# Changing a minibinder against a Natronospirillum carboxypeptidase regulatory-like domain

The binder covers a stretch of β-sheet where aromatic and charged side chains lie together, along with a neighbouring loop and part of a helix. This surface belongs to a carboxypeptidase regulatory-like domain-containing protein from Natronospirillum. Every structure and binding effect described here is computed rather than measured.

Target sequence: MKTLMQLASTGLLALALALPAAALDYWSGGVGSEARAEAPTDYNTTFEFFERSGSFLAGVEVRLTDGNGDVLLETTSTGPWLMVNLDEGAYRIEATRESTGEVQRVRFNVASGQQEKYGLRFME

Starting minibinder, 89 residues: QLSLDERLDSMSAILFRVLEGENPDDLDKEEKDKIIDEAFKLFLEEIGEEGSLSDEEKEEALKYFKENIDWRISVVRNYKKNELEEEED

This is the structural model for those sequences.
């Protein structure tokens, strides 16, 4: 049904706004030691994806929502890190490892002025 | 010879394993230094003997552990906190 609306948006158009995008600014990466050194330092929230052994993963589909359930970001990580800036509030991240379909879910709160790193461990 | 990705995976896995056995709250500098030294020893034992690591690669590994210990602690702390909450719910 996702595109059923394309038809309805004749005069509105703009409404076909693609969710998109309004999507939160984000950064993903971290493959390799040089990429690690180049990772941004001005994001207040980092998600790190790793498997049971502690080894880094990429290719994690992420759906980040706020406390009202509104989707802020949907993307796929390109390295072990996904970084965003979030206002103070409550959030949820749902992360799916593409290779296995395993889903990890974390609820968390952001306080003003904090920087935090959240690990999501995939067991498969 | 290990690739760069394989070395990064090994260092990350080793540091995670060492920290998983610790209480991640309230680690002081001395405790962090011990964890760094243990991770470095394990890295040399598990990886350095299998591959011919140069002195520069060994220095890079030690630098990695020193620069990333706080990042790793935050990741482990938040991971353990989330795991406990799931078990209790």
């Amino acid at each position: 049904m996702k595109t059923l609306m394309q038809l309805a948006s004749t005069g509105l158009l703009a409404l076909a706004l693609a969710l998109p995008a309004a999507a939160l600014d984000y950064w993903s990466g971290g493959v390799g030691s040089e990429a690690r050194a180049e990772a941004p330092t001005d994001y207040n929230t980092t998600f790190e994806f790793f498997e049971r052994s502690g080894s880094f993963l990429a290719g994690v589909e992420v759906r980040l929502t706020d406390g009202n359930g509104d989707v802020l970001l949907e993307t796929t990580s390109t390295g072990p890190w996904l970084m965003v800036n979030l206002d103070e509030g409550a959030y949820r991240i749902e992360a799916t490892r593409e290779s296995t379909g395993e889903v990890q879910r974390v609820r968390f709160n952001v306080a003003s002025g904090q920087q935090e790193k959240y690990g999501l461990r995939f067991m498969e | 010879q290990l690739s760069l990705d394989e070395r990064l995976d090994s260092m990350s896995a080793i540091l995670f394993r060492v920290l998983e056995g610790e209480n991640p709250d309230d680690l002081d500098k001395e405790e962090k230094d011990k964890i760094i030294d243990e991770a470095f020893k394990l890295f040399l034992e598990e990886i350095g003997e299998e591959g011919s690591l140069s002195d520069e690669e060994k220095e890079e590994a030690l630098k990695y552990f020193k620069e990333n210990i706080d990042w790793r602690i935050s990741v482990v702390r938040n991971y353990k906190k989330n795991e406990l909450e799931e078990e209790e719910d």

The binder uses helices 1 and 3. Helix 1 runs past target S33, G54 and F56 to reach F50 and R121. Helix 3 lies across the sheet, meeting target residues that include E48, W81, E116 and K117. Each variant is made from the running best and compared with it, beginning with the starting design.

## 1. N82Q

Binding is modelled for N82Q, which neither helps nor hurts appreciably. Binder N82, on helix 3, rests against target V106, and the longer glutamine does the same. The site seems to accept either amide, and the starting design remains the running best.

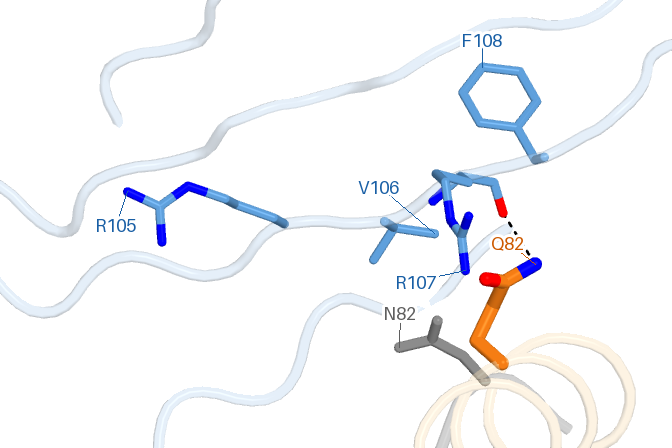
N82Q with the old side chain in gray, the new one in orange, and target R105, V106, R107 and F108 in blue. Each close-up shows one of several predicted models, with close polar atoms joined by dashes; the discussion ignores those that don't recur across predictions.

## 2. N78L

The N78L substitution greatly reduces predicted affinity for the target. On helix 3, binder N78 hydrogen-bonds to target E116 and the backbone of K117 while leaning on Y118. Leucine is similar in size but has no polar group, so it probably leaves those hydrogen-bonding partners unsatisfied. The variant cannot be placed reliably on the target, and N78 stays.

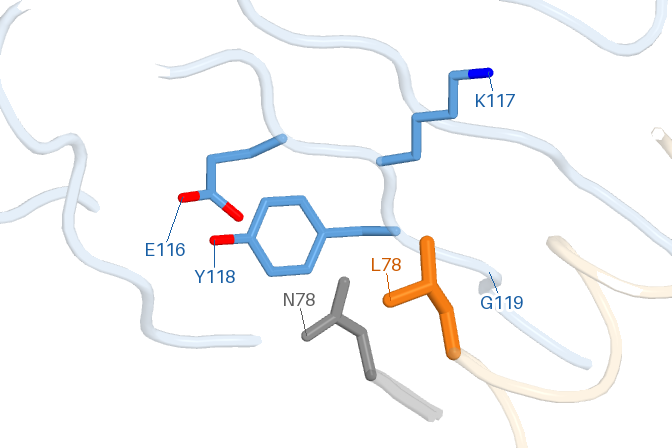
N78L beside target E116, K117, Y118 and G119.

## 3. L8E+S12D+S74P

The L8E+S12D+S74P variant, modelled with the target, appears to be a far weaker binder. In the running best, helix 1 residues L8 and S12 touch target S33 and F56 respectively, while S74 on helix 3 hydrogen-bonds to target E116 and the K117 backbone. No dependable complex emerges after the changes. A proline within a helix and a charge beside an aromatic ring are both plausible problems, but this variant cannot separate them. It is dropped.

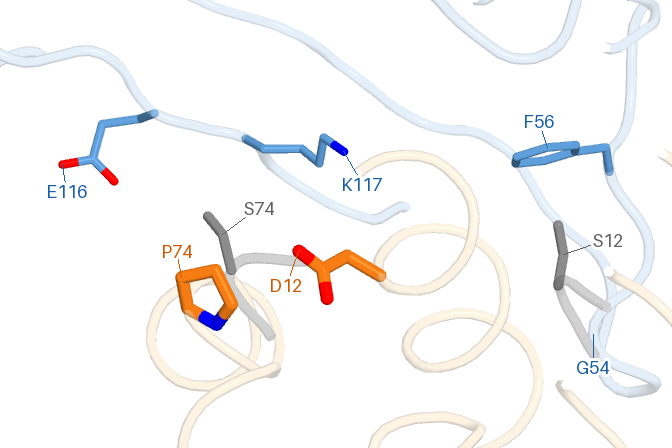
S74P and S12D with target G54, F56, E116 and K117.

## 4. L8E

Evaluated alone, L8E helps predicted binding. The glutamate keeps leucine's contact with target S33 and adds a salt bridge to target R36. Elsewhere, binder L4 meets target S33 and binder V75 meets target K117, while binder F16 loses touch with target G54. An acid likely suits this polar, positively charged spot better than a hydrocarbon does. L8E joins the running best.

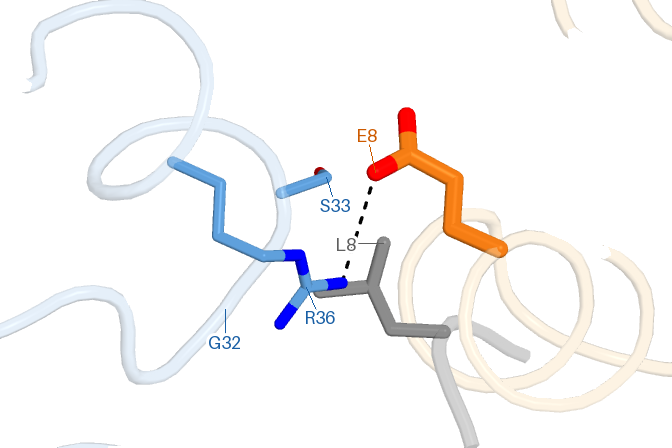
L8E near target G32, S33 and R36.

## 5. D9N

The D9N substitution enhances predicted affinity. Binder D9, on helix 1, only grazes target R36 and F56, whereas N9 settles against target S55 and hydrogen-bonds to the F56 backbone. Asparagine can donate a hydrogen bond as well as accept one, which may explain the better fit to this loop. Binder D5 also trades a hydrogen bond with target S33 for a salt bridge with R36. D9N is carried forward with L8E.

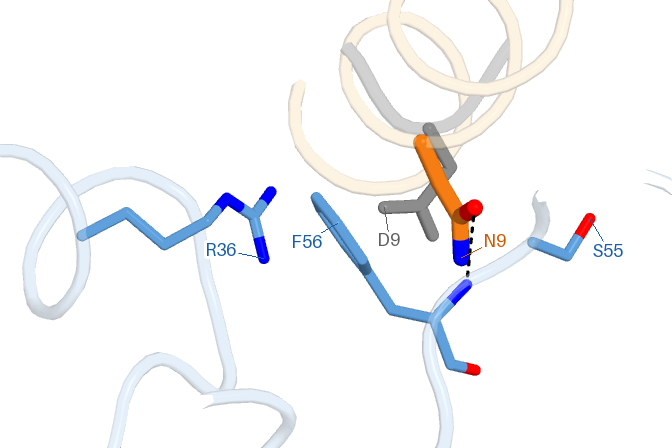
D9N alongside target R36, S55 and F56.

## 6. E22L+Y64F+W71F

Modelled with the target, E22L+Y64F+W71F looks like a much weaker binder. Neither binder E22, in a loop, nor Y64, on helix 3, holds a steady target contact in the running best. Binder W71, further along helix 3, lies against target T46, W81 and K117 and hydrogen-bonds to E48. That makes W71F the natural suspect, though the variant yields no reliable complex to inspect. The running best is unchanged.

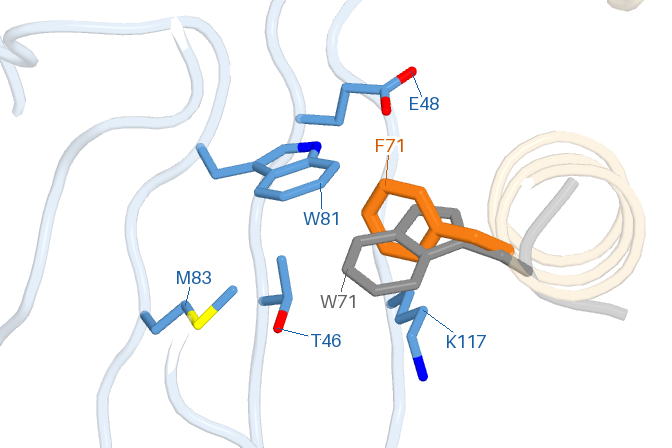
The W71F change of this variant, with target T46, E48, W81, M83 and K117.

## 7. W71F

Binding is computed for W71F by itself, which hurts it severely. Phenylalanine is smaller than tryptophan and lacks the ring NH that bonds to target E48, and again the binder finds no convincing placement. In this sequence, the lost bulk or hydrogen bond may be too costly. The change is enough to account for the previous result and is not adopted here.

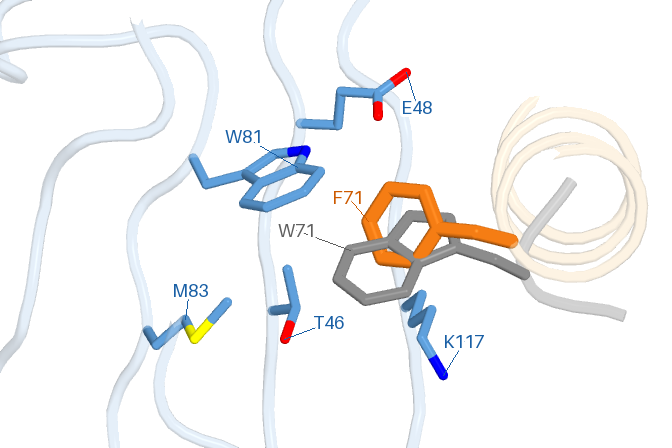
W71F alone, among target T46, E48, W81, M83 and K117.

## 8. W71F+R72K+D89Q

Together, W71F+R72K+D89Q enhance predicted affinity. Binder F71 keeps the packing against target T46, W81 and K117, without the hydrogen bond to E48. Next door, K72 preserves arginine's salt bridge to target E48, and binder V75 gains contact with that same glutamate. At the binder's C-terminus, D89 brushes target R107, while Q89 has no lasting contact.

So the effect of W71F depends on its company. Perhaps the slimmer lysine lets helix 3 settle around the smaller ring, but neither R72K nor D89Q is tested alone, and the contacts do not fully explain the reversal. All three changes enter the running best.

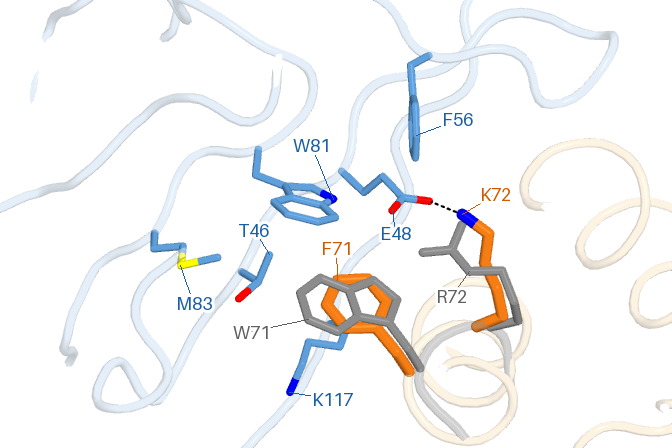
W71F and R72K with target T46, E48, F56, W81, M83 and K117.

## 9. Y64F

The Y64F variant, modelled in the complex, is seemingly a weaker binder. Neither ring at this helix 3 position touches the target steadily, so removing the hydroxyl presumably acts indirectly. The differences turn up on helix 1: binder D5 loses target G32 and its salt bridge to R36, and binder N9 loses target S55. New contacts from binder E8 to target R36 and the S33 backbone, and from binder S12 to the target G54 backbone, apparently do not compensate. Y64 stays.

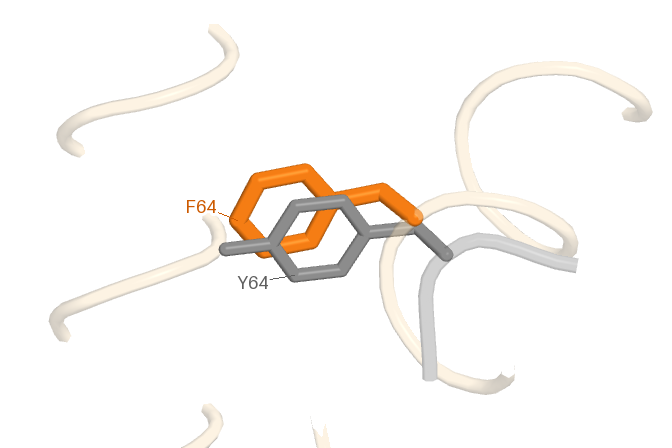
Y64F, with no target residue near enough to be drawn.

## 10. F16L+F71E+N78M

Binding is modelled for F16L+F71E+N78M, which damages it heavily. The changes remove the binder's F16 ring from target F50, G54 and R121, put a charge where F71 meets target W81, and take away the N78 amide that bonds to target E116 and K117. Any of these could explain why no trustworthy complex forms. None is kept.

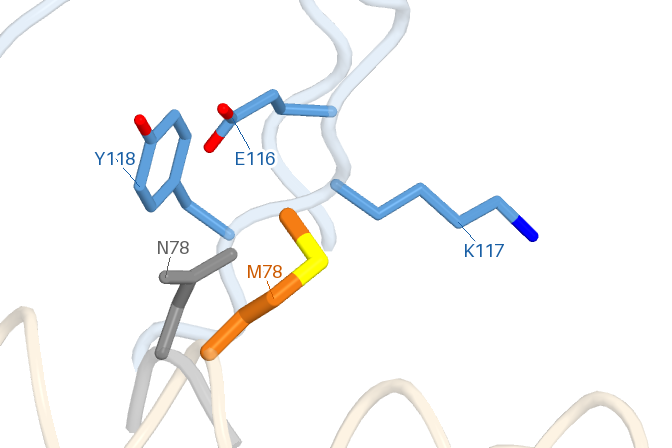
The N78M change beside target E116, K117 and Y118.

## 11. S74P

The S74P substitution sharply reduces predicted affinity. Binder S74 sits against target K117, hydrogen-bonding to its backbone and to E116. Proline has no hydroxyl and also lacks the backbone NH that a helix relies on, so it probably costs both the polar contacts and the local shape of helix 3. The variant has no well-defined bound position, and serine is retained.

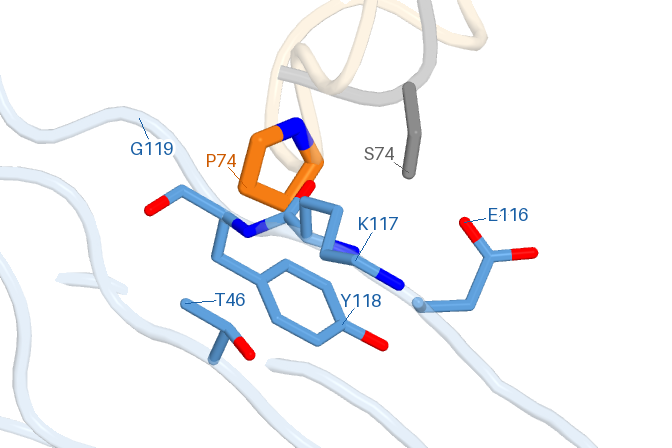
S74P laid onto the earlier design's pose, with target T46, E116, K117, Y118 and G119.

## 12. I14V+N82Q

Modelled in the complex, I14V+N82Q appears to be a stronger binder. Position 14 on helix 1 makes no steady target contact with either side chain, and Q82 touches target V106 just as N82 does. The new contact is between binder R17 and target S53. Since N82Q is about neutral in the starting design, I14V may be adjusting how helix 1 sits, but it is never tested alone. Both changes are carried forward.

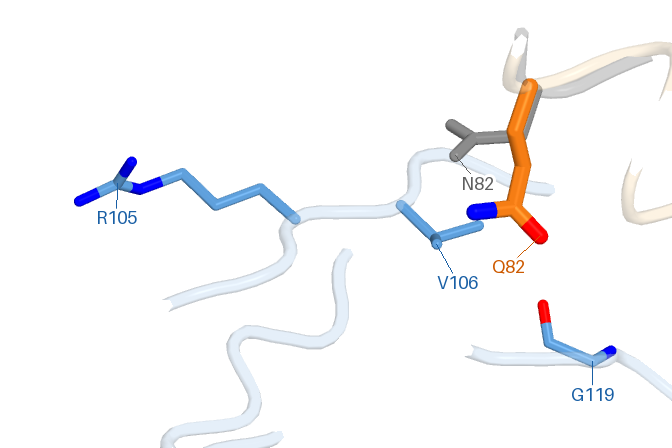
N82Q with target R105, V106 and G119.

## 13. S12A+Y64F

When S12A+Y64F is evaluated, predicted binding suffers. Binder A12 still rests on target F56, and position 64 still has no steady target contact. At the start of helix 1, L4 loses target S33, and D5 loses target G32 and R36, although binder E8 and F16 gain contacts with target S33 and G54 respectively. The D5 losses echo those of Y64F alone, so S12A cannot be singled out for blame. Neither change is kept.

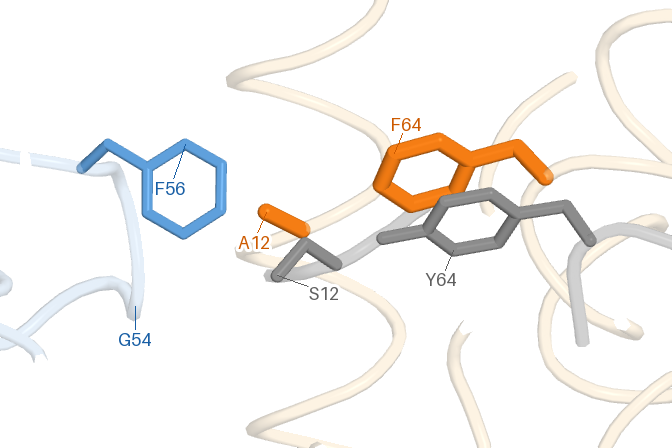
S12A and Y64F, shown with target G54 and F56.

## 14. F71L

The F71L substitution greatly lowers computed affinity. Binder F71 lies against target W81 and K117, whereas leucine loses W81 and only skims K117. Hydrophobicity alone seems insufficient here, and the site probably needs the reach and flat face of an aromatic ring. Binder F16 regains target G54, which evidently does not make up the loss. F71 stays.

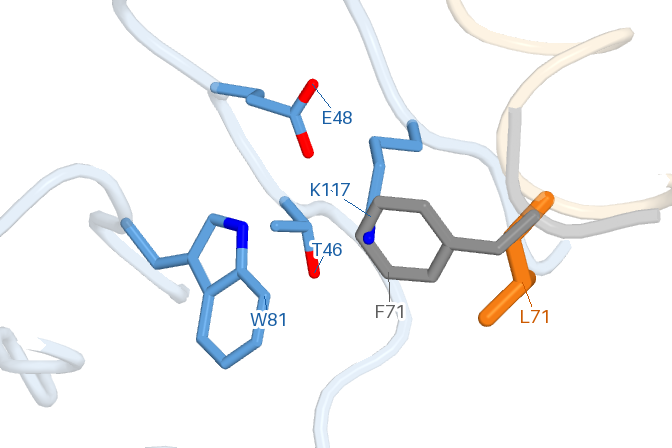
F71L among target T46, E48, W81 and K117.

## 15. E83Q

The E83Q variant, modelled with the target, seems no different as a binder. This position near the end of helix 3 makes no lasting target contact as either acid or amide, so its charge probably matters little to the interface. The running best keeps E83.

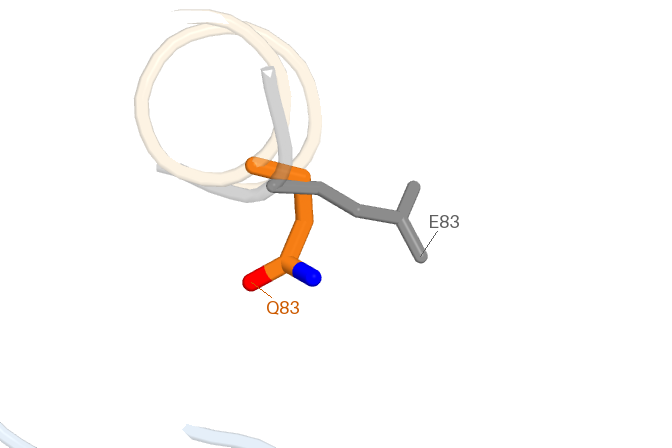
E83Q, with no target residue within drawing distance.

## 16. L4F+K72E

Binding is computed for L4F+K72E, which weakens it drastically. In the running best, binder L4 touches target S33 and binder K72 forms a salt bridge with target E48. The variant gives no credible bound arrangement. Placing an acid opposite E48 is the likelier cause, although the bulkier ring on helix 1 could contribute. Both changes are discarded.

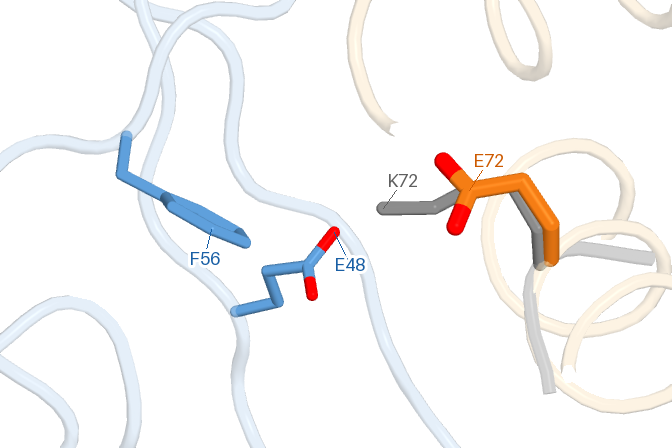
K72E laid onto the earlier design's pose, with target E48 and F56.

## The final design and what the target wants

The best design overall is variant 12, which carries L8E+D9N+I14V+W71F+R72K+N82Q+D89Q relative to the start. It is predicted to bind far better than the starting design, and its interface is modelled with confidence.

Final sequence: QLSLDERENSMSAVLFRVLEGENPDDLDKEEKDKIIDEAFKLFLEEIGEEGSLSDEEKEEALKYFKENIDFKISVVRNYKKQELEEEEQ

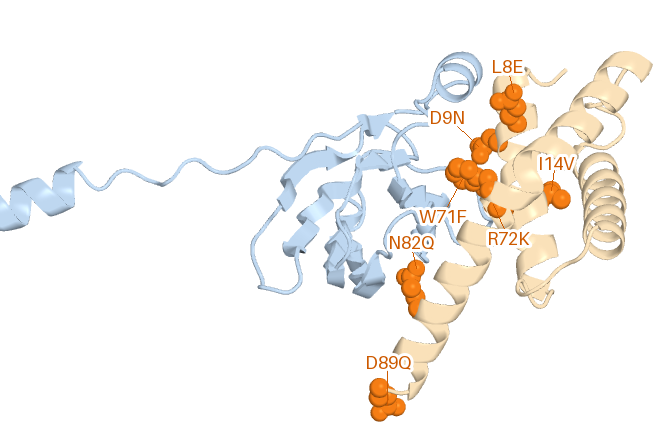
The whole final complex, with the target in pale blue, the binder in pale orange, and side chains that differ from the start as orange spheres.

On binder helix 3, the predictions favor small hydrogen-bonding side chains, S74 and N78, facing target E116 and the K117 backbone. They also favor an aromatic ring at 71 against target W81 and K117, with a positive charge at 72 opposite target E48. The choice of ring depends on context, as phenylalanine is favored only in designs that also carry R72K+D89Q. Position 82 accepts either amide.

On helix 1, they favor an acid at 8 for target R36 and asparagine at 9 for the loop around target S55 and F56. Binder F16, E20 and Y79 surround target R121, V75 covers target F50, and R77 pairs with target E116, though none of these binder positions is tested individually.

The predictions argue against proline at 74, leucine at 71, hydrophobic replacements at 78 and, less certainly, an acid at 72. They also favor keeping Y64, even though it has no steady contact with the target in the final design.